Nanobody design against an ABM domain-containing protein from Methylobacteriaceae

Target sequence: MKHLTVIECPIVFPGENEFGASSIDMLPRLGIAGGLESRHIRVLDERIIAVCIWRSSFCAKLFFDTAWHERAASLWGEAYQIRFEAIENASAA

Starting nanobody, numbered sequentially along the chain: QLQLVESGGGLVQAGGSMRLSCAASRNIATLLVGWHRQAPGKQRELVAKILKRVTYYADSVKGRFTISRDNTKNTVYLQMNSLKVEDTAVYYCAAFDFQEDKWYWGQGTQVTVSS

Folding the sequences together gives this model.
């Protein structure tokens, strides 16, 4: 059963000499994150929304583990949200 | 594909000002765009970057440099004021495309600050 994650986070540049945005570095990457099938990123004025489709809830939870949440809290404080949803209606075939 | 072409570099005396431009071959409104520099014998370092309305500046340039962009011209600018000899470097424009997960780089423009 495929699984959806929606990450909403602020755009943050926390340190000197960082090449990327640290918010970007937290996001799952296609071809690297296990079980990630697709992602769509919408960049708003002060926030990023990333919608990710995973092969299973297990794959999504492996990526968004305790260490990930500790890094997210360090970077964004409480200013981020992550939502997990099963995709039963779209992919039941 | 994205091409980036820098211009506006040259010679300037310490205390002077200069504006660099980076022309992009397509729309940059949702790209992370920035300027890096590399002095002789040193590693390339981030100078400034912008994504939407959020900006970042290296401590060495804060208050002196301003990054901006004109999305209608697909152009990013670096206004450099109160220039110092240590600002002498090749300045590179860079952009990151989130969907491609890929960085693009320009060829660089030389900035030389004489005392």
């Amino acid at each position: 059963m495929k699984h959806l994650t929606v990450i909403e986070c602020p755009i943050v540049f926390p340190g000197e000499n960082e090449f990327g945005a640290s918010s970007i570095d937290m996001l799952p990457r296609l071809g690297i994150a296990g079980g990630l099938e697709s992602r769509h990123i919408r960049v708003l004025d002060e926030r990023i929304i990333a919608v990710c489709i995973w092969r299973s809830s297990f794959c999504a939870k492996l990526f968004f583990d305790t260490a990930w949440h500790e890094r997210a809290a360090s970077l964004w404080g409480e200013a981020y949200q992550i939502r997990f949803e099963a995709i039963e209606n779209a992919s039941a075939a | 594909q994205l091409q980036l072409v820098e211009s506006g570099g040259g010679l300037v005396q310490a205390g002077g000002s200069m504006r660099l431009s980076c022309a992009a071959s397509r729309n940059i409104a949702t790209l992370l765009v920035g300027w890096h520099r590399q002095a002789p014998g040193k590693q390339r370092e981030l100078v400034a970057k912008i994504l939407k309305r959020v900006t970042y500046y290296a401590d060495s340039v804060k208050g002196r440099f301003t990054i901006s962009r004109d999305n209608t011209k697909n152009t990013v600018y670096l206004q450099m004021n109160s220039l110092k000899v240590e600002d002498t470097a090749v300045y590179y424009c860079a952009a990151f495309d989130f969907q491609e997960d890929k960085w693009y780089w320009g060829q660089g423009t030389q900035v030389t600050v004489s005392s």

All structures and binding outcomes here are predictions drawn from computed interfaces, and none was measured.

1. The first design changed the nanobody's threonine 30 to aspartate, lysine 52 to arginine, glutamine 99 to alanine and aspartate 101 to glutamate. Predicted affinity decreased sharply, so the starting sequence remained the template, the best design so far and the basis for the next. The original residues had reached target Val43, Ile11, the Ile41 backbone and Arg29, among others. The variant could not be placed reliably on the target, and no single change could be blamed.

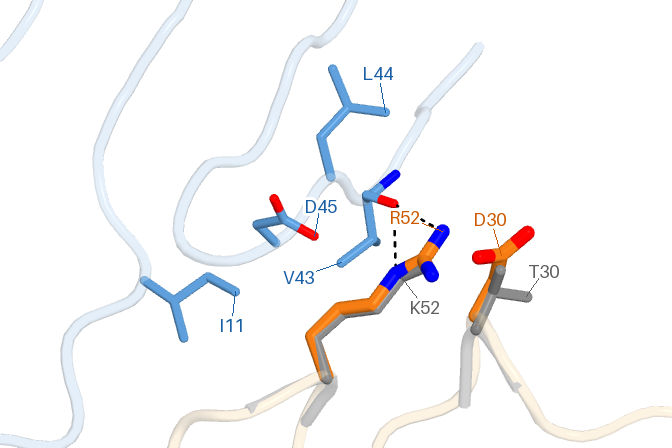
Binder lysine 52 to arginine and threonine 30 to aspartate, with old side chains gray, new ones orange, and target Ile11, Val43, Leu44 and Asp45 blue. These views use one predicted model apiece and draw its polar contacts as dashes; the description keeps to bonds found in a majority of the models.

2. Changing phenylalanine 98 to aspartate caused a large decrease in predicted affinity. In the template, this CDR3 ring rested against target Ile24, Ile41 and Val43, while its backbone hydrogen-bonded to target Arg39. With aspartate, no dependable binding mode emerged. A small charged group is costly to remove from water and probably could not cover this hydrophobic patch.

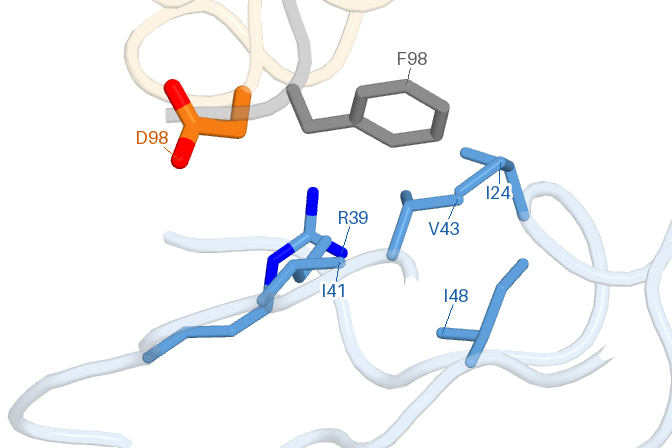
Binder phenylalanine 98 to aspartate, beside target Ile24, Arg39, Ile41 and Val43.

3. Within CDR2, this design changed lysine 49 to arginine, lysine 52 to alanine, arginine 53 to tyrosine and tyrosine 56 to valine. Predicted affinity decreased greatly. Binder Lys49 and Tyr56 had lain against target Phe13 and bonded to the backbone of its loop, while binder Lys52 and Arg53 met target Asp45. Disturbing both areas together may explain why the complex became uncertain.

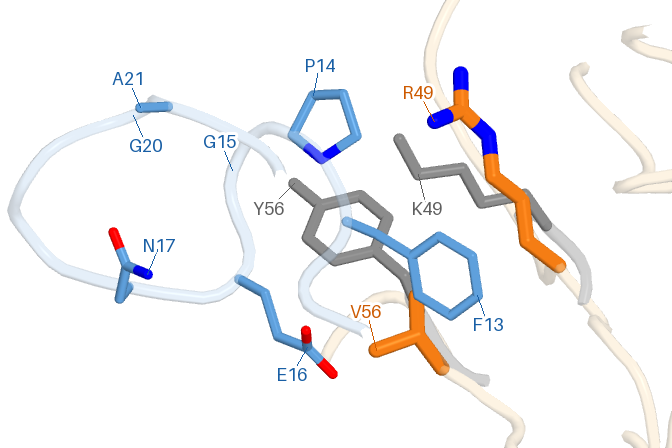
Binder tyrosine 56 to valine and lysine 49 to arginine, near target Phe13, Gly15, Glu16 and Asn17.

4. Leucine 51 to tyrosine, threonine 55 to methionine, tyrosine 56 to phenylalanine and alanine 58 to arginine together decreased predicted affinity steeply. Binder Leu51 had fitted against target Ile11 and Val43, and binder Tyr56 had hydrogen-bonded to the target backbone from Gly15 to Asn17. The other two positions made little or no contact. Crowding at 51 or the missing hydroxyl at 56 could have mattered, but there was no trustworthy structure to check.

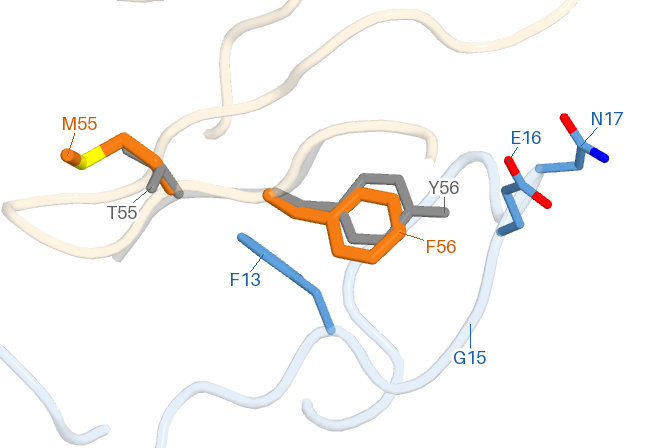
Binder tyrosine 56 to phenylalanine and threonine 55 to methionine, overlaid on the template's pose near target Phe13, Gly15, Glu16 and Asn17.

5. With arginine 53 to serine, predicted affinity was essentially unchanged, and the template was kept. The arginine had formed salt bridges with target Asp45 and Glu46, whereas serine made no lasting contact. Binder Lys52 also lost its bond to the target Val43 backbone, and binder His36 and Trp103 lost contact with target Phe19. The salt bridges apparently added little, as often happens where water competes for charged groups.

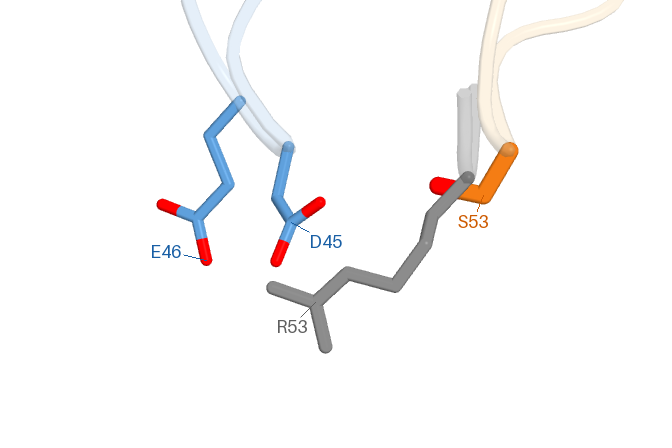
Binder arginine 53 to serine, beside target Asp45 and Glu46.

6. Aspartate 101 to isoleucine brought a large decrease in predicted affinity. The aspartate had paired with target Arg29, an interaction that a hydrocarbon side chain cannot supply, and the variant had no convincing placement. This charge pair seemed to matter much more than those at binder position 53.

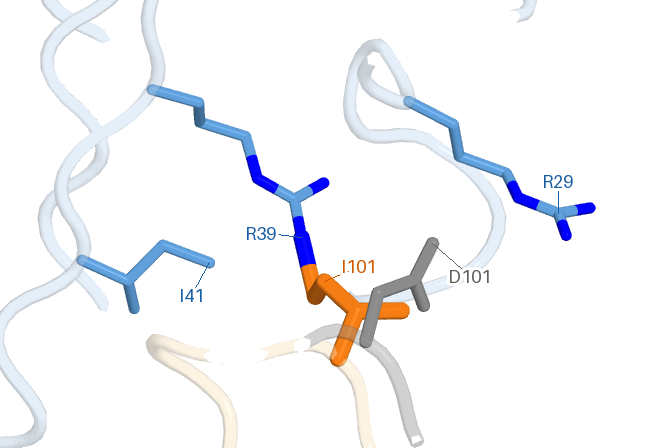
Binder aspartate 101 to isoleucine, near target Arg29, Arg39 and Ile41.

7. The next design combined alanine 29 to glutamate, threonine 55 to leucine, phenylalanine 96 to tyrosine and tryptophan 103 to arginine. Predicted affinity increased greatly, and all four changes entered the template. Binder Tyr96 kept the ring contact with target Ile24 and added a hydrogen bond to target Arg39, a plausible source of the gain, although the change was never tested alone. Binder position 29 still had no steady contact, and position 55 still only grazed target Phe13. Binder Arg103 merely brushed target Phe19, where tryptophan had packed, and binder Lys52 lost its bond to the target Val43 backbone.

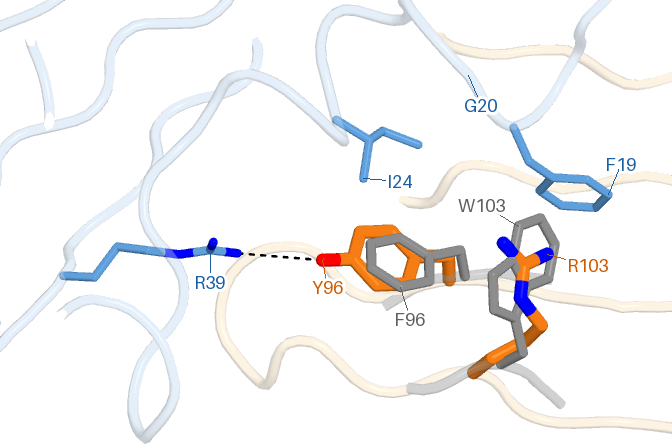
Binder phenylalanine 96 to tyrosine and tryptophan 103 to arginine, with target Phe19, Gly20, Ile24 and Arg39.

8. On the new template, leucine 32 to aspartate, leucine 55 to isoleucine, phenylalanine 98 to tyrosine and arginine 103 to asparagine decreased predicted affinity. Binder Asp32 still met target Phe13 but lost the leucine's contact with target Ile24. Binder Tyr98 traded target Val43 for Leu27, and binder Asn103 no longer reached target Phe19. Placing a charge beside nonpolar residues was one likely cost, though the effects could not be separated.

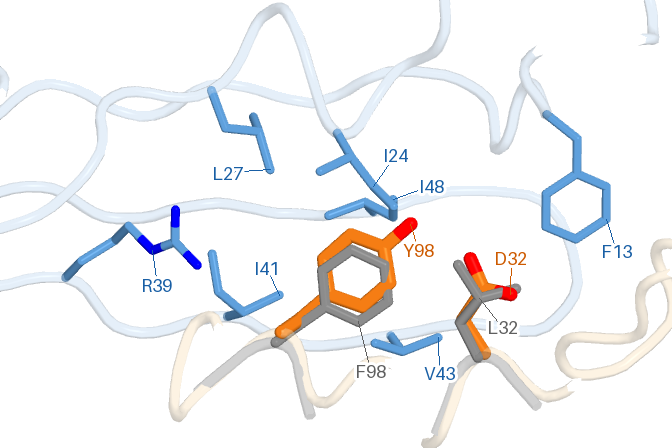
Binder phenylalanine 98 to tyrosine and leucine 32 to aspartate, among target Phe13, Ile24, Leu27, Ile41 and Val43.

9. Leucine 51 to tryptophan, lysine 52 to valine, tyrosine 56 to serine and glutamine 99 to phenylalanine came next, and predicted affinity decreased sharply. Binder Leu51 and Lys52 had covered target Ile11 and Val43, while binder Tyr56 and Gln99 bonded to the target backbone. The changes probably upset both shape and hydrogen bonding, but the model settled on no reliable arrangement.

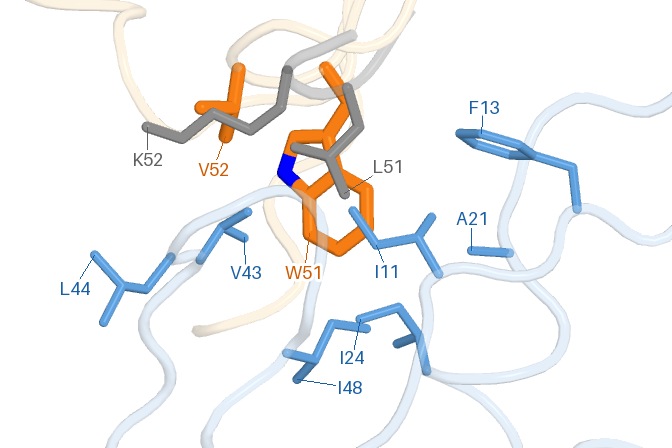
Binder leucine 51 to tryptophan and lysine 52 to valine, near target Ile11, Phe13, Val43 and Leu44.

10. Lysine 52 to threonine, made alone, greatly decreased predicted affinity. Lysine had stretched across target Ile11, Val43, Leu44 and Asp45. Threonine gained a hydrogen bond to the target Asp45 backbone but no longer touched Ile11 or Leu44. This suggested that lysine's long hydrocarbon stem served as a packing surface, which the new bond could not replace.

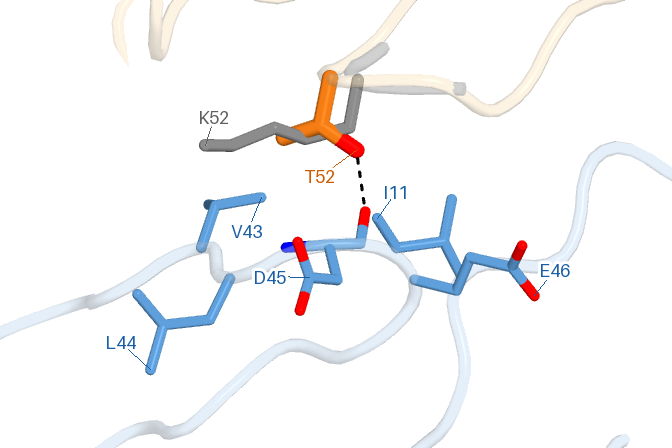
Binder lysine 52 to threonine, beside target Ile11, Val43, Leu44 and Asp45.

11. After leucine 51 to glutamine, leucine 55 to phenylalanine, aspartate 101 to lysine and arginine 103 to serine, predicted affinity showed a large decrease. The new contacts were too uncertain to interpret. Judging from the template, binder Lys101 would have faced the like charges of target Arg29 and Arg39, and binder Gln51 would have brought a polar amide against target Ile11, Phe13 and Val43.

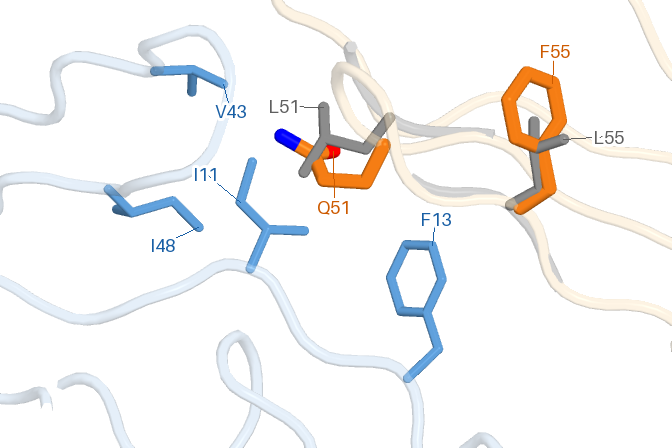
Binder leucine 51 to glutamine and leucine 55 to phenylalanine, overlaid on the template's pose near target Ile11, Phe13, Val43 and Ile48.

12. A design with lysine 52 to arginine, valine 54 to arginine, leucine 55 to threonine and glutamine 99 to alanine decreased predicted affinity steeply. Binder Arg52 kept the charge but lost target Ile11 and Leu44, so length and charge alone did not reproduce lysine's fit. Binder Ala99 gave up the bonds to the backbone of target Arg39 and Ile41, and binder Phe98 slipped off Ile41. New contacts, including a bond from binder Arg54 to the target Ile11 backbone, apparently did not compensate.

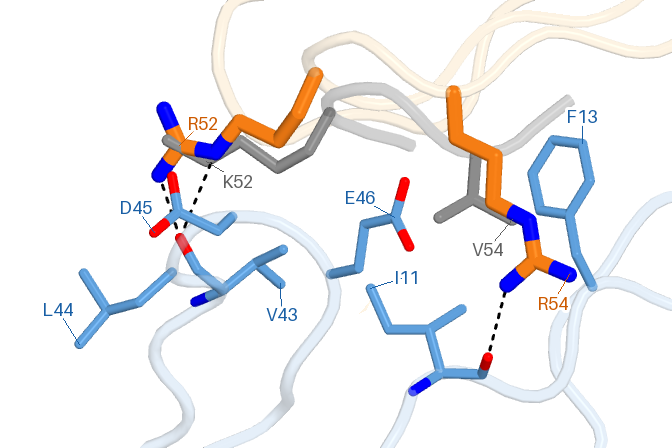
Binder lysine 52 to arginine and valine 54 to arginine, with target Ile11, Phe13, Val43, Asp45 and Glu46.

13. Threonine 30 to valine, leucine 32 to aspartate, lysine 52 to histidine and arginine 53 to tyrosine produced a large decrease in predicted affinity. No credible complex was found. Losing binder Leu32 against target Phe13 and Ile24, along with the reach of binder Lys52, may have removed too much nonpolar packing.

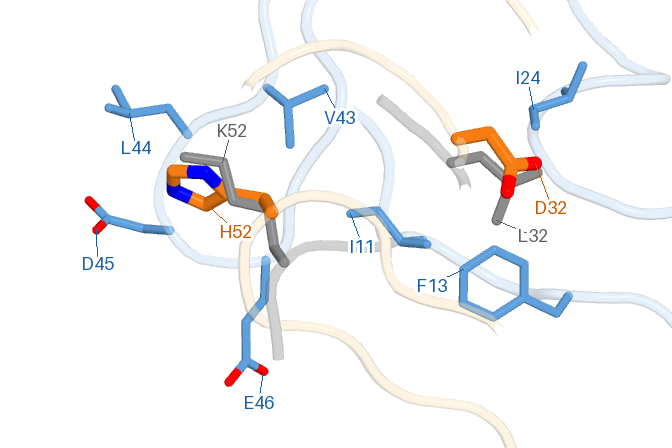
Binder lysine 52 to histidine and leucine 32 to aspartate, near target Ile11, Phe13, Ile24 and Val43.

14. When the only change was aspartate 101 to serine, predicted affinity decreased greatly. Serine hydrogen-bonded to target Arg39, but the salt bridge to target Arg29 disappeared, and binder Phe98 lost target Ile48. Taken with the isoleucine in design 6, this implied that the position needed a negative charge, and that polarity was not enough.

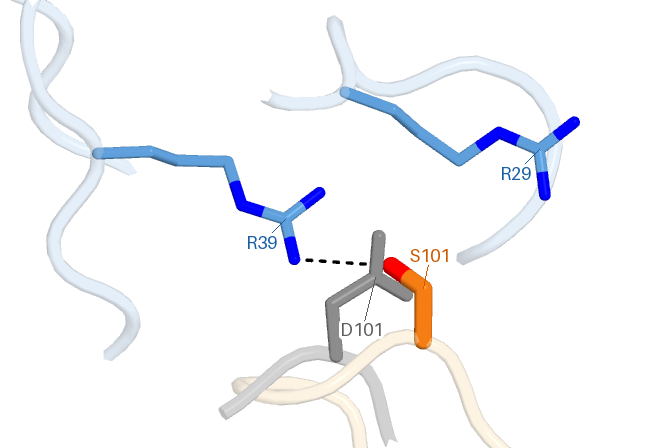
Binder aspartate 101 to serine, beside target Arg29 and Arg39.

15. Glutamine 99 to aspartate sharply decreased predicted affinity. Glutamine had hydrogen-bonded to the backbone of a target strand at Arg39 and Ile41, whereas aspartate only skimmed Ile41. Aspartate is shorter and lacks the amide's hydrogen bond donor, so it was probably unable to pair with that strand.

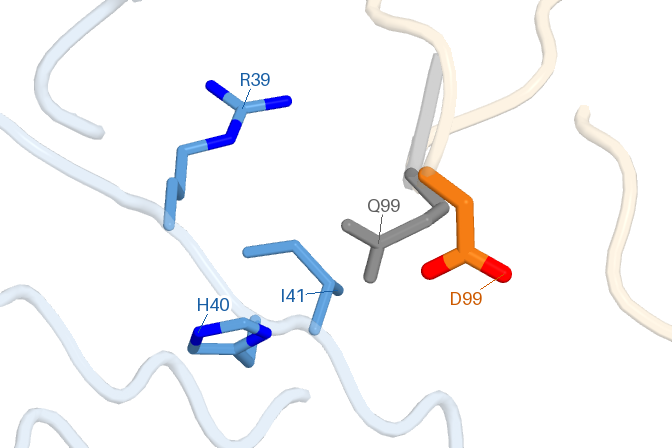
Binder glutamine 99 to aspartate, alongside target Arg39, His40 and Ile41.

16. This design changed leucine 32 to glycine, leucine 51 to isoleucine, tyrosine 96 to arginine and phenylalanine 98 to tyrosine. The decrease in predicted affinity was large, and the nanobody shifted on the target. Binder Ile51 kept leucine's partners, but binder Gly32 lost target Phe13 and Ile24, and binder Tyr98 lost target Val43 and Ile48. Binder Arg96 exchanged the bond to target Arg39 for a salt bridge with target Asp25, while coming close to target Arg29. Thinner packing and charge repulsion may both have contributed.

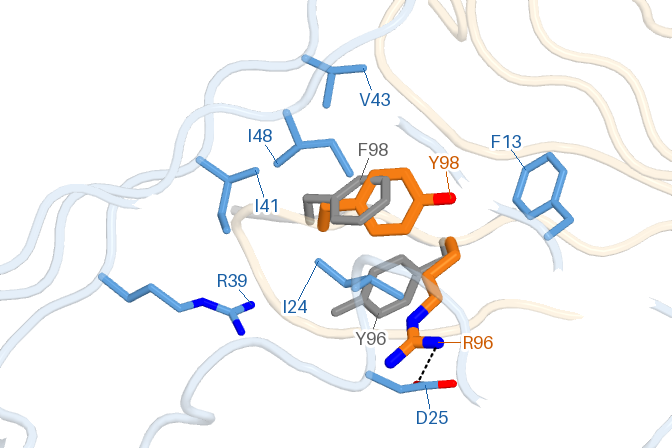
Binder phenylalanine 98 to tyrosine and tyrosine 96 to arginine, among target Ile24, Asp25, Arg39, Ile41 and Val43.

17. With threonine 30 to isoleucine, leucine 51 to tryptophan, phenylalanine 98 to methionine and aspartate 101 to tyrosine, predicted affinity decreased steeply. The first three binder positions had all converged on target Val43, and the fourth had paired with target Arg29. The binding mode was left unresolved, but the result was consistent with a need for matching shape and charge as well as hydrophobicity.

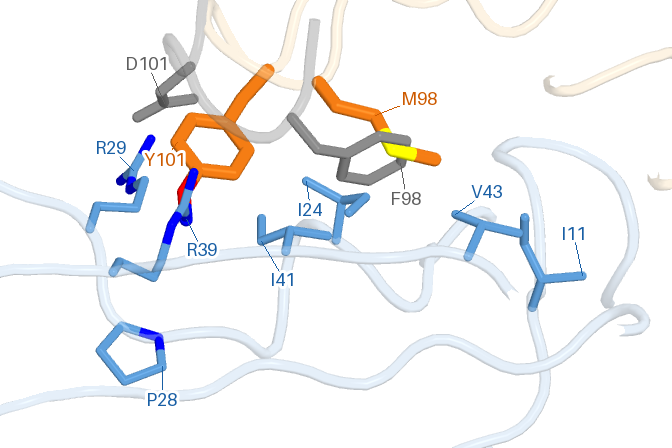
Binder phenylalanine 98 to methionine and aspartate 101 to tyrosine, near target Ile24, Arg29, Arg39, Ile41 and Val43.

18. Arginine 103 to glycine decreased predicted affinity, leaving design 7 as the template. Arginine had only lightly touched target Phe19, and glycine made no steady contact. So small a difference did not clearly explain the result.

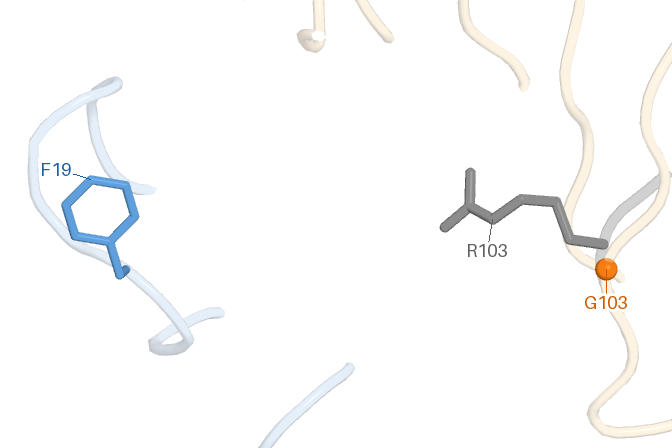
Binder arginine 103 to glycine, beside target Phe19.

19. Tyrosine 56 to histidine increased predicted affinity, and this design became the template. Histidine preserved the ring contact with target Phe13, while its other packing contact and its hydrogen bond to the target backbone moved from Gly15 to Glu16. Binder Leu46, in the framework, also gained contact with target Asn17 and Phe19. The smaller polar ring may have let this target loop settle closer to the nanobody.

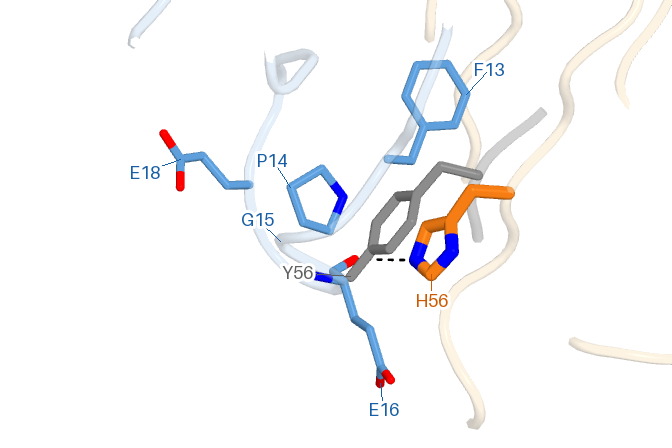
Binder tyrosine 56 to histidine, with target Phe13, Gly15, Glu16 and Glu18.

The best design overall was design 19, with a confidently modelled interface and much higher predicted affinity than the start. It carried alanine 29 to glutamate, threonine 55 to leucine, tyrosine 56 to histidine, phenylalanine 96 to tyrosine and tryptophan 103 to arginine.

Final sequence: QLQLVESGGGLVQAGGSMRLSCAASRNIETLLVGWHRQAPGKQRELVAKILKRVLHYADSVKGRFTISRDNTKNTVYLQMNSLKVEDTAVYYCAAYDFQEDKRYWGQGTQVTVSS

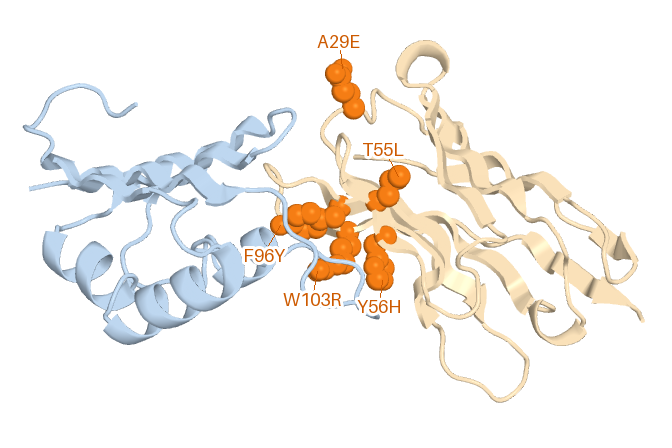
The whole final complex, with the target pale blue, the binder pale orange and side chains that differ from the start as orange spheres.

The predictions favored a binder that covered the target's hydrophobic surface at Ile11, Phe13, Ile24, Ile41 and Val43. On the binder, single changes supported a nonpolar ring at 98 and lysine's long stem at 52. Leucines at 32 and 51 also seemed useful, although they were only changed in combination.

Around that core, the predictions favored binder Gln99 for bonding to the target strand, an aspartate at binder 101 facing target Arg29, and histidine at binder 56 against the target's Phe13 loop. Binder Tyr96 and Arg103 belonged to the most favorable group of changes, but their shares remained uncertain. In the final model, Tyr96 touched target Ile24 without its earlier hydrogen bond, while Arg103 bonded to the target Phe19 backbone.

Among binder positions, the predictions argued against aspartate at 98 or 99, a short side chain at 52, loss of the negative charge at 101 and glycine at 103. Position 53 tolerated serine despite losing its salt bridges, so a visible contact did not always contribute much to predicted affinity.